The target was the anti-sigma factor antagonist from Lentzea albidocapillata.

Target sequence: MTSNPLFVVDREAVDGNLILRAAGEIDGDTVRLLDDAAAKAIESASALVVVDLTDVTFIGSTGLNELLAVTEDCRARDLTLVIAAPPGTVARRIVEISGLWDHLAVADSVSEAVSRRREHRP

Starting binder sequence: SEEDKRTLIRVFYELLELTGKKEPDNEEAMKSVRSAIEGVKKNASSEELLKLYREMKDVFERTAKNNYVIKVHEIVARVLLFYIKNQ

The predicted pose of the binder on its target:
């Protein structure tokens, strides 16, 4: 099978924040990769995990379920999860039309997500 | 919009595929998803789409056994309801 090069998750540490940078399609065939990366990030993070969806070209219901699950896992551990989904991206639109906006913390960029950390830690 | 419609249809096909993989003998649930897909494709009225939403929700609640299928169905149902309300 020609590999679909479409889904990767890269883990970066930026100023003590863990950034998961996803690219490609998040669906039932690929969501495990996100799940595995998120689990490792949660174990390593001190305060904030950011899931960067800038280069995601589709996220389906399995991916949305994973984002909700990771958000709750972070909350249970006193970590914050923020989803970076810039305006105009496919992932941003899918989150908007899914009716899940109030259940996810969405930022316009990784930079904004990091500044939210400071606001949520009085 | 037509973009939102296409996205919703992809989301439904993902649920249909998952249900077929995890619960291949659950024809009633898969039929309910196919009916919702067809309703969206043919621009059924909000009233008709709401009926399809309720039917799909009822079928999955009665028949689905796999926890992952149940959770994904709940997401898809939420997406459909939001689509109906924002037409």

All structures and effects on binding described here came from computational prediction, not from laboratory tests.

## Val72 to Ile

Val72, in the binder's fourth helix, rested against the target's Ser61 and Thr62. It was changed to Ile, and the predicted outcome for binding was an improvement. Ile72 kept those contacts and also reached the target's Asn65, so its extra carbon probably filled spare room along that helix. The replacement was carried forward.

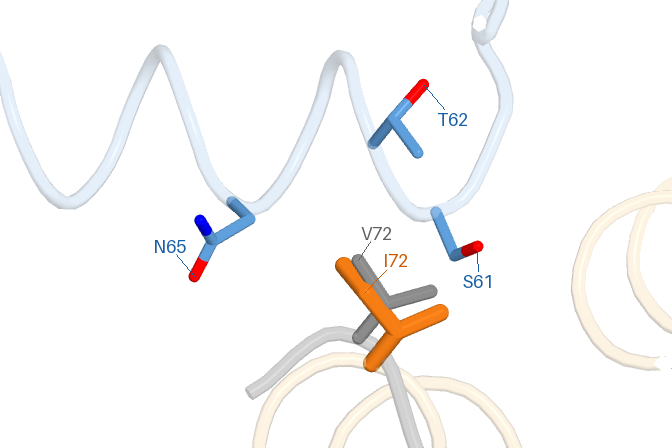
Val72 to Ile, with the old side chain in gray, the new one in orange and the target's Ser61, Thr62 and Asn65 in blue. These views use one predicted model apiece and draw its polar contacts as dashes; some don't hold up in repeat predictions, and the text doesn't count them.

## Val76 to Ile

One turn along, the binder's Val76 only grazed the target's Ser61. In the modelled complex, the Val76 to Ile variant bound less favorably than the best design so far. Ile76 made fuller contact with Ser61, so the contacts did not explain the decline.

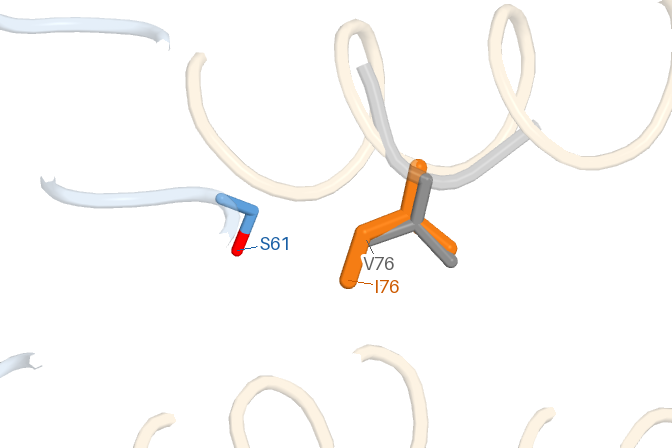
Val76 to Ile beside the target's Ser61.

## Thr7 to Asp

Thr7, in the binder's first helix, lay against the target's Ile94 and Ile97. Thr7 to Asp brought no real change in predicted binding. Asp7 formed a salt bridge with the target's Arg93 and kept Ile94 but lost Ile97, so the charge pairing may have offset the lost nonpolar contact. Thr7 stayed.

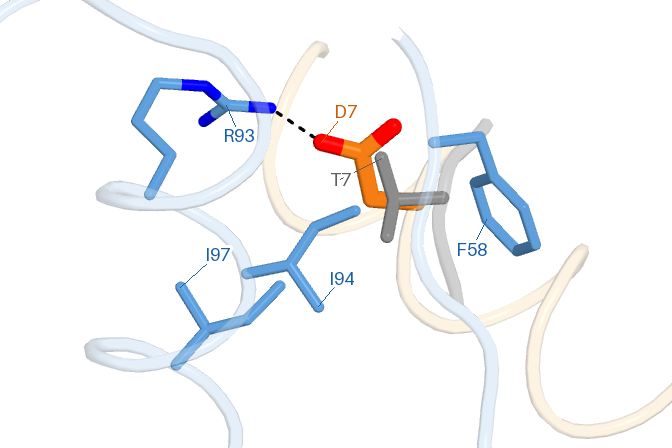
Thr7 to Asp near the target's Arg93, Ile94 and Ile97.

## Ile72 to Phe

The binder's Ile72 touched the target's Ser61, Thr62 and Asn65. Ile72 to Phe was predicted to disfavor binding strongly. The variant could not be placed reliably on the target, perhaps because a rigid aromatic ring was too large for the space beside that helix.

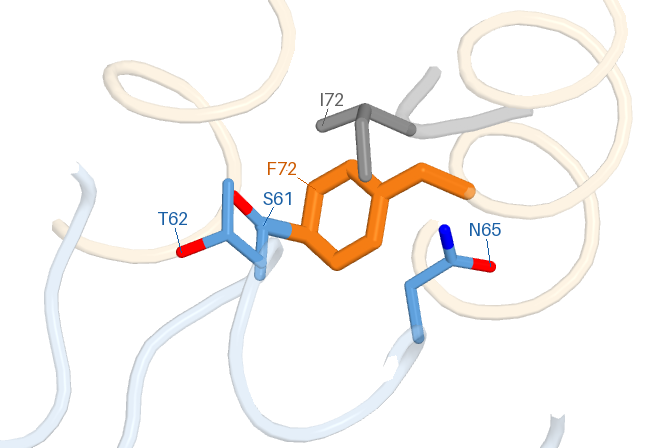
Ile72 to Phe with the target's Ser61, Thr62 and Asn65.

## Thr7 to Ile

The binder's Thr7 still contacted the target's Ile94 and Ile97. Thr7 to Ile was likely a wash, according to the prediction. Ile7 met the same residues. Elsewhere, the binder's Arg78 gained a hydrogen bond to the target's Gly99 backbone, while the binder's Glu14 lost one to the Thr62 backbone. Greater hydrophobicity here seemed to add little, and the variant was set aside.

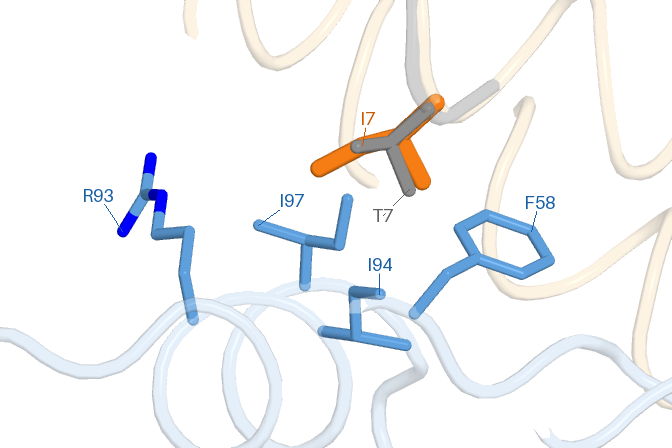
Thr7 to Ile near the target's Ile94 and Ile97.

## Ile72 to Ala

The binder's Ile72 spanned the target's Ser61, Thr62 and Asn65. The predicted affinity conferred by Ile72 to Ala trailed that of the best design so far. Ala72 only brushed Ser61, and the binder's Tyr68 lost contact with Thr62. With Ala apparently too small and Phe too large, the site seemed to suit a medium-sized aliphatic side chain.

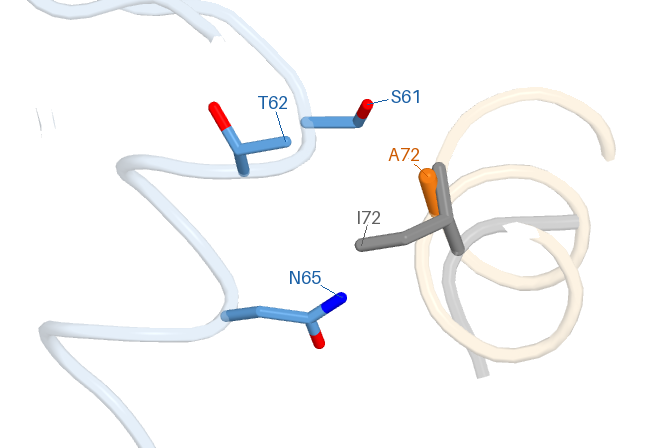
Ile72 to Ala beside the target's Ser61, Thr62 and Asn65.

## Val11 to Gln

In the best design so far, Val11 of the binder's first helix leaned on the target's Phe58. It was changed to Gln, and predicted binding improved. Gln11 lay against the target's Gly60 and hydrogen-bonded to the Ile59 backbone, although the binder's Tyr68 lost its Thr62 contact. The amide probably satisfied a loop backbone group that valine could not. Gln11 was carried forward.

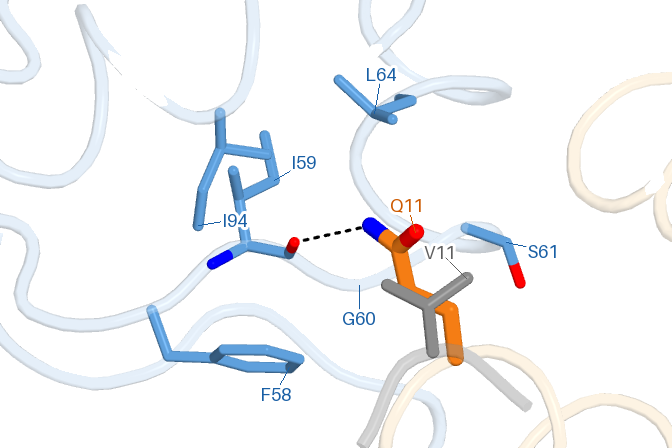
Val11 to Gln by the target's Phe58, Ile59, Gly60 and Ser61.

## Asp4 to Leu

Near the start of the binder's first helix, Asp4 formed a salt bridge with the target's Arg93 and touched Ile97. The Asp4 to Leu variant was computed to bind less favorably than the best design so far. Leu4 kept only Ile97, and the binder's Phe82 parted from the target's Gly99. Nonpolar contact apparently could not make up for the charge pair.

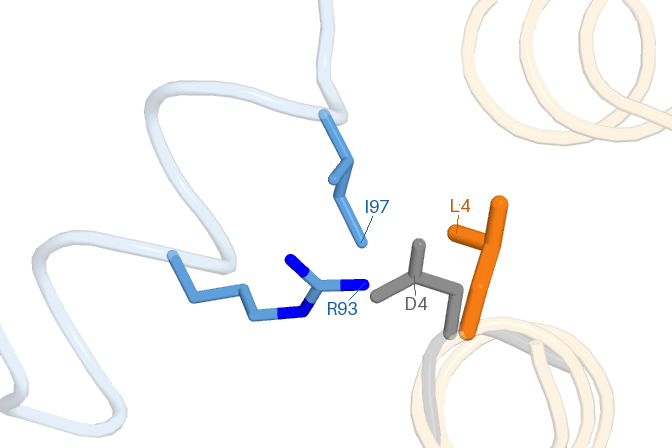
Asp4 to Leu with the target's Arg93 and Ile97.

## Arg10 to Gly and Ile75 to Met

The binder's Arg10, in the first helix, formed a salt bridge with the target's Glu25 and lay against Phe58. Its Ile75, in the fourth, contacted the target's Ser61, Leu64 and Asn65. Arg10 to Gly with Ile75 to Met gave a far worse predicted binder. Met75 kept those neighbors and added the target's Leu100, but Gly10 lost the salt bridge and hardly reached Phe58. That loss, along with glycine's tendency to loosen helices, was a plausible cause, though neither replacement was tested alone.

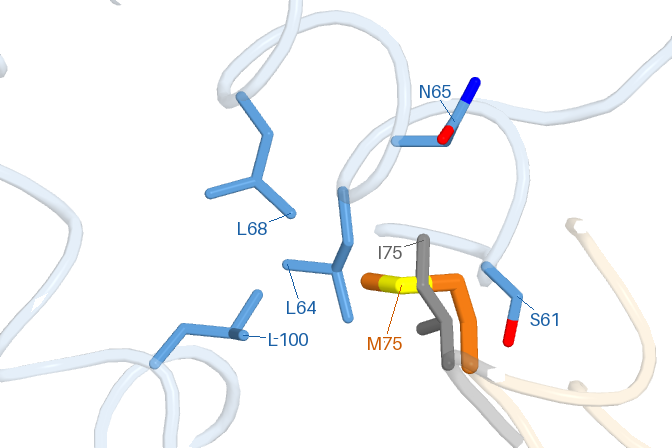
Ile75 to Met among the target's Ser61, Leu64, Asn65 and Leu100.

## Arg10 to Leu and Ile75 to Asp

The binder's Arg10 paired with the target's Glu25, and its Ile75 sat against Ser61, Leu64 and Asn65. Arg10 to Leu with Ile75 to Asp heavily disfavored binding in the model. No trustworthy arrangement of the complex emerged. Removing the salt bridge, pressing a charge against Leu64, or both could have been responsible.

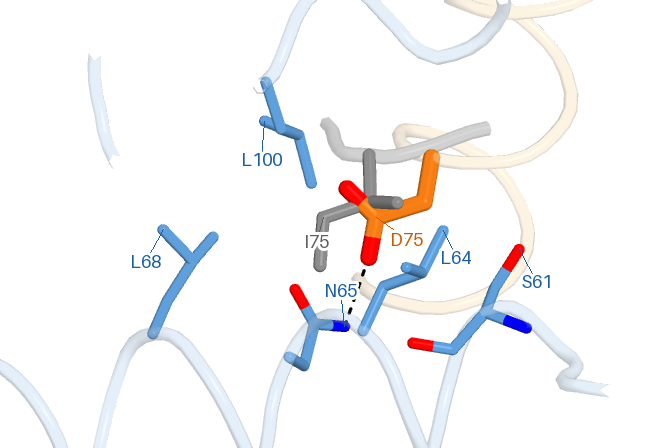
Ile75 to Asp near the target's Ser61, Leu64 and Asn65.

## Ile72 to Phe and Ile75 to Gly

The binder's Ile72 and Ile75 together covered the target's Ser61, Thr62, Leu64 and Asn65. Ile72 to Phe with Ile75 to Gly was predicted to be a major setback. The binder's position on the target was again uncertain. Phe72 alone had fared similarly, so removing the neighboring side chain evidently did not rescue it, and the glycine's own effect remained unknown.

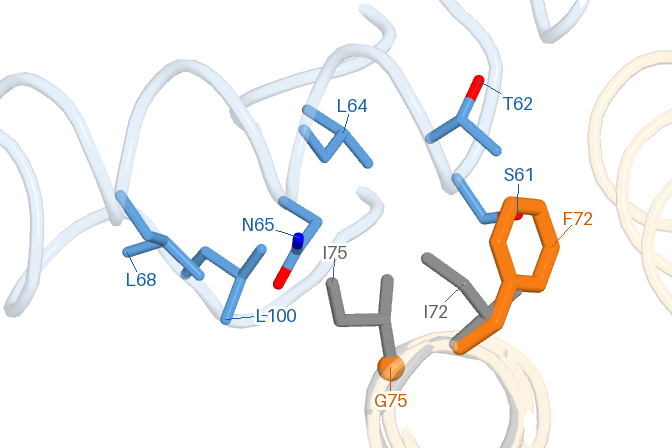
Ile72 to Phe and Ile75 to Gly, overlaid on the earlier design's pose, with the target's Ser61, Thr62, Leu64 and Asn65.

## Arg10 to Tyr

The binder's Arg10 engaged both Glu25 and Phe58 in the target's loops. The computed affinity conferred by Arg10 to Tyr fell far below that of the best design so far. Tyr10 still met Phe58 but could not form the salt bridge. As a lone replacement, it gave the clearest sign that the positive charge opposite Glu25 mattered.

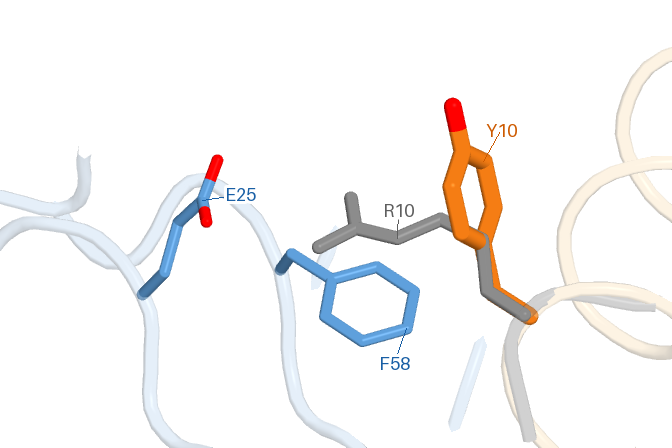
Arg10 to Tyr facing the target's Glu25 and Phe58.

## Thr7 to Ile and Val79 to Ile

The binder's Thr7 touched the target's Ile94 and Ile97, and Val79, in its fourth helix, touched Ser98. Both were changed to Ile, and the modelled outcome was an improvement. Ile7 added contact with the target's Arg93, and Ile79 with Ile97. The binder's Gln11 gained Phe58 contact and hydrogen bonds to Ser61, while its Glu14 lost a bond to Ser61 and its Asp4 left Ile97.

Fuller nonpolar coverage around Ile97 may have helped. Ile7 alone had been neutral in an earlier design and Ile79 was not tried alone, so neither could be given the credit. Both were carried forward.

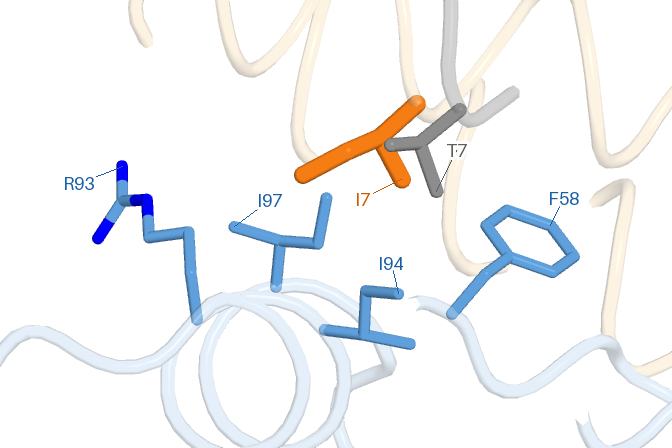
Thr7 to Ile against the target's Arg93, Ile94 and Ile97.

## Arg10 to Met and Ile75 to Ala

The binder's Arg10 still engaged the target's Glu25 and Phe58, and its Ile75 met Ser61, Leu64 and Asn65. In the modelled complex, the variant with Arg10 to Met and Ile75 to Ala bound less favorably than the best design so far. Met10 retained only Phe58, Ala75 scarcely reached Ser61, and the binder's Arg78 lost the target's Gly99 and Leu100. The missing charge and the reduced packing could each have contributed.

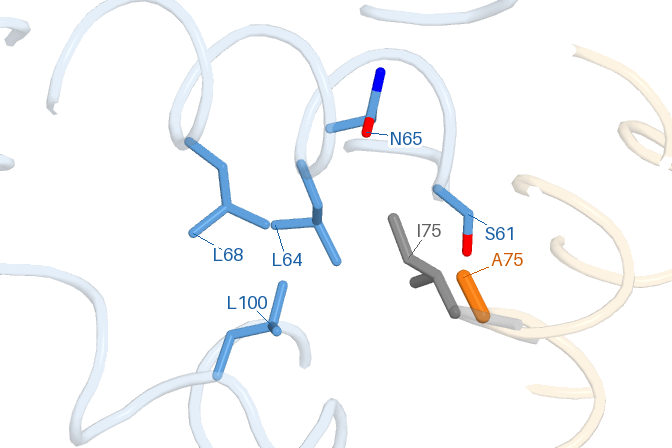
Ile75 to Ala near the target's Ser61, Leu64 and Asn65.

## Tyr68 to Asp

Tyr68, in the binder's fourth helix, was back against the target's Thr62 in the best design so far. Tyr68 to Asp left predicted binding essentially unchanged. Asp68 only skimmed the target's Asn65, which the binder's Lys71 now contacted, and the binder's Glu14 lost hydrogen bonds to the Ser61 and Thr62 backbone. The ring seemed dispensable, but without a gain Tyr68 stayed.

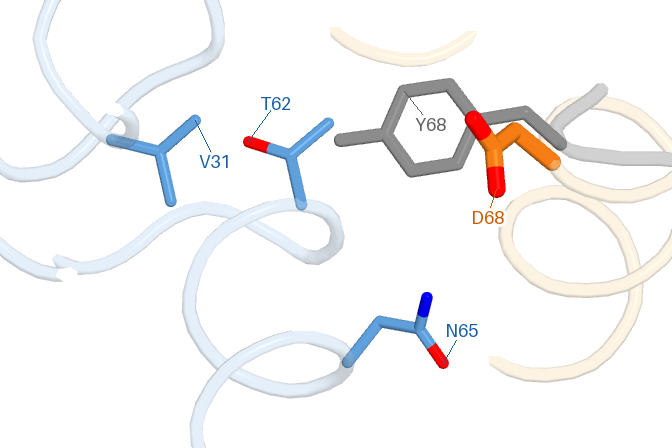
Tyr68 to Asp by the target's Thr62 and Asn65.

## Phe82 to Tyr

Phe82, late in the binder's fourth helix, rested on the target's Ile97. Phe82 to Tyr had a neutral influence on computed binding. Tyr82 kept Ile97 and hydrogen-bonded to the target's Arg93, while the binder's Gln11 lost its Phe58 contact. The new bond may have been worth little because water competes for such groups. Phe82 was retained.

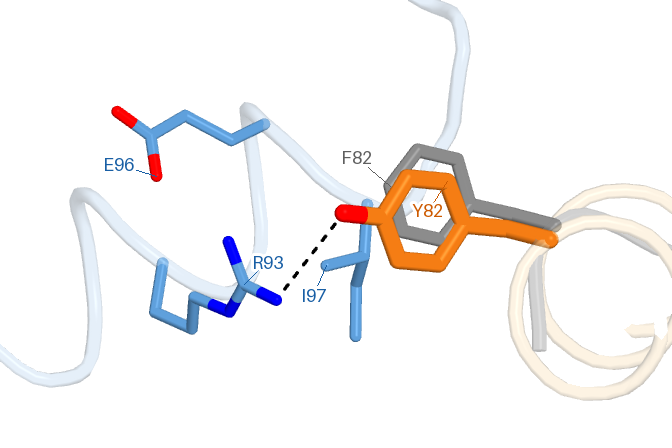
Phe82 to Tyr near the target's Arg93 and Ile97.

## Gln11 to Arg

The binder's Gln11 touched the target's Phe58 and Gly60 and hydrogen-bonded to Ile59 and Ser61. Gln11 to Arg was likely a severe setback, according to the model. Arg11 still bonded to the Ile59 backbone and the Ser61 side chain, but lost Phe58, Gly60 and the Ser61 backbone. The binder's Glu14 also lost the target's Asp27 and Gly28, and its Ile7 lost Ile94. The longer, charged side chain probably fitted poorly and disturbed its neighbors.

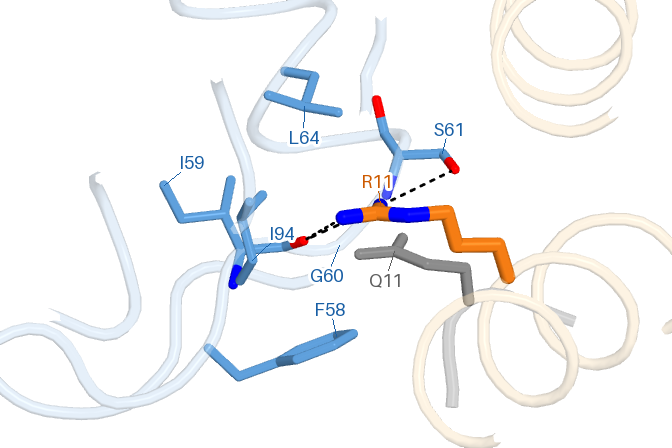
Gln11 to Arg among the target's Phe58, Ile59, Gly60 and Ser61.

## Ile79 to Ala

The binder's Ile79 contacted the target's Ile97 and Ser98. The predicted affinity conferred by Ile79 to Ala roughly equaled that of the best design so far. Ala79 kept only Ser98, while the binder's Asp4 regained Ile97 and its Glu14 took over the Ser61 side-chain bond from Gln11. Bulk at position 79 therefore seemed unnecessary, which left the earlier paired gain without a simple explanation. Ile79 stayed.

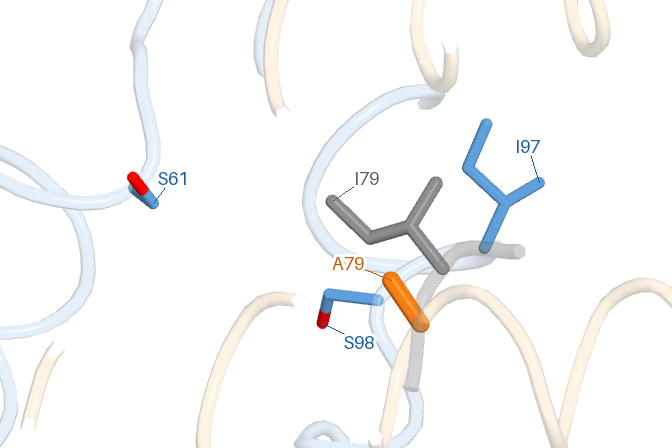
Ile79 to Ala beside the target's Ile97 and Ser98.

## The final design and what the predictions favored

The best design overall combined Thr7 to Ile, Val11 to Gln, Val72 to Ile and Val79 to Ile. It was predicted to bind far better than the starting design, with a confidently modelled interface.

Final binder sequence: SEEDKRILIRQFYELLELTGKKEPDNEEAMKSVRSAIEGVKKNASSEELLKLYREMKDVFERTAKNNYVIKIHEIVARILLFYIKNQ

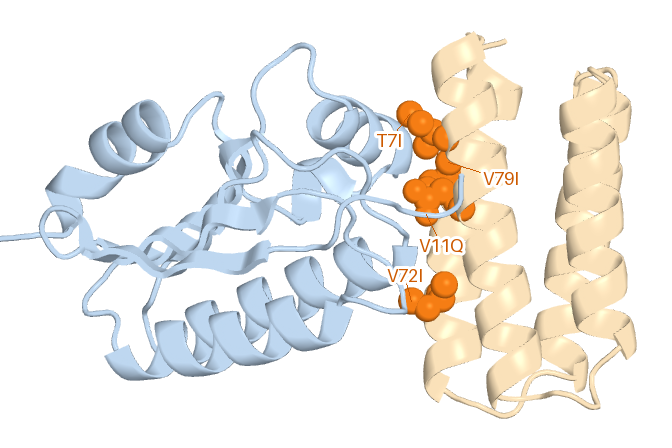
The final complex, with the target in pale blue, the binder in pale orange and side chains that differ from the start as orange spheres.

On the binder's first helix, the predictions favored specific polar partners: Asp4 for the target's Arg93, Arg10 for Glu25, and a neutral Gln11 for the backbone around Ile59 and Ser61. The binder's Glu14, bonded to the target's Gly28, Ser61 and Thr62, and its Lys21, paired with Asp29, also carried the interface but were never varied.

On the fourth helix, they favored Ile72 against the target's Ser61, Thr62 and Asn65, with the smaller Val at position 76. Ile75 covered the target's Leu64, but was only ever replaced alongside another residue, so its requirements remained uncertain. Binder positions 7, 68, 79 and 82 tolerated the alternatives tried, although Ile at both 7 and 79, around the target's Ile97, was favored over the original pair.

The changes to avoid, by these predictions, were removing the charge at binder position 4 or 10, placing Arg at 11, enlarging 76 to Ile, and giving 72 either a tiny side chain or an aromatic ring.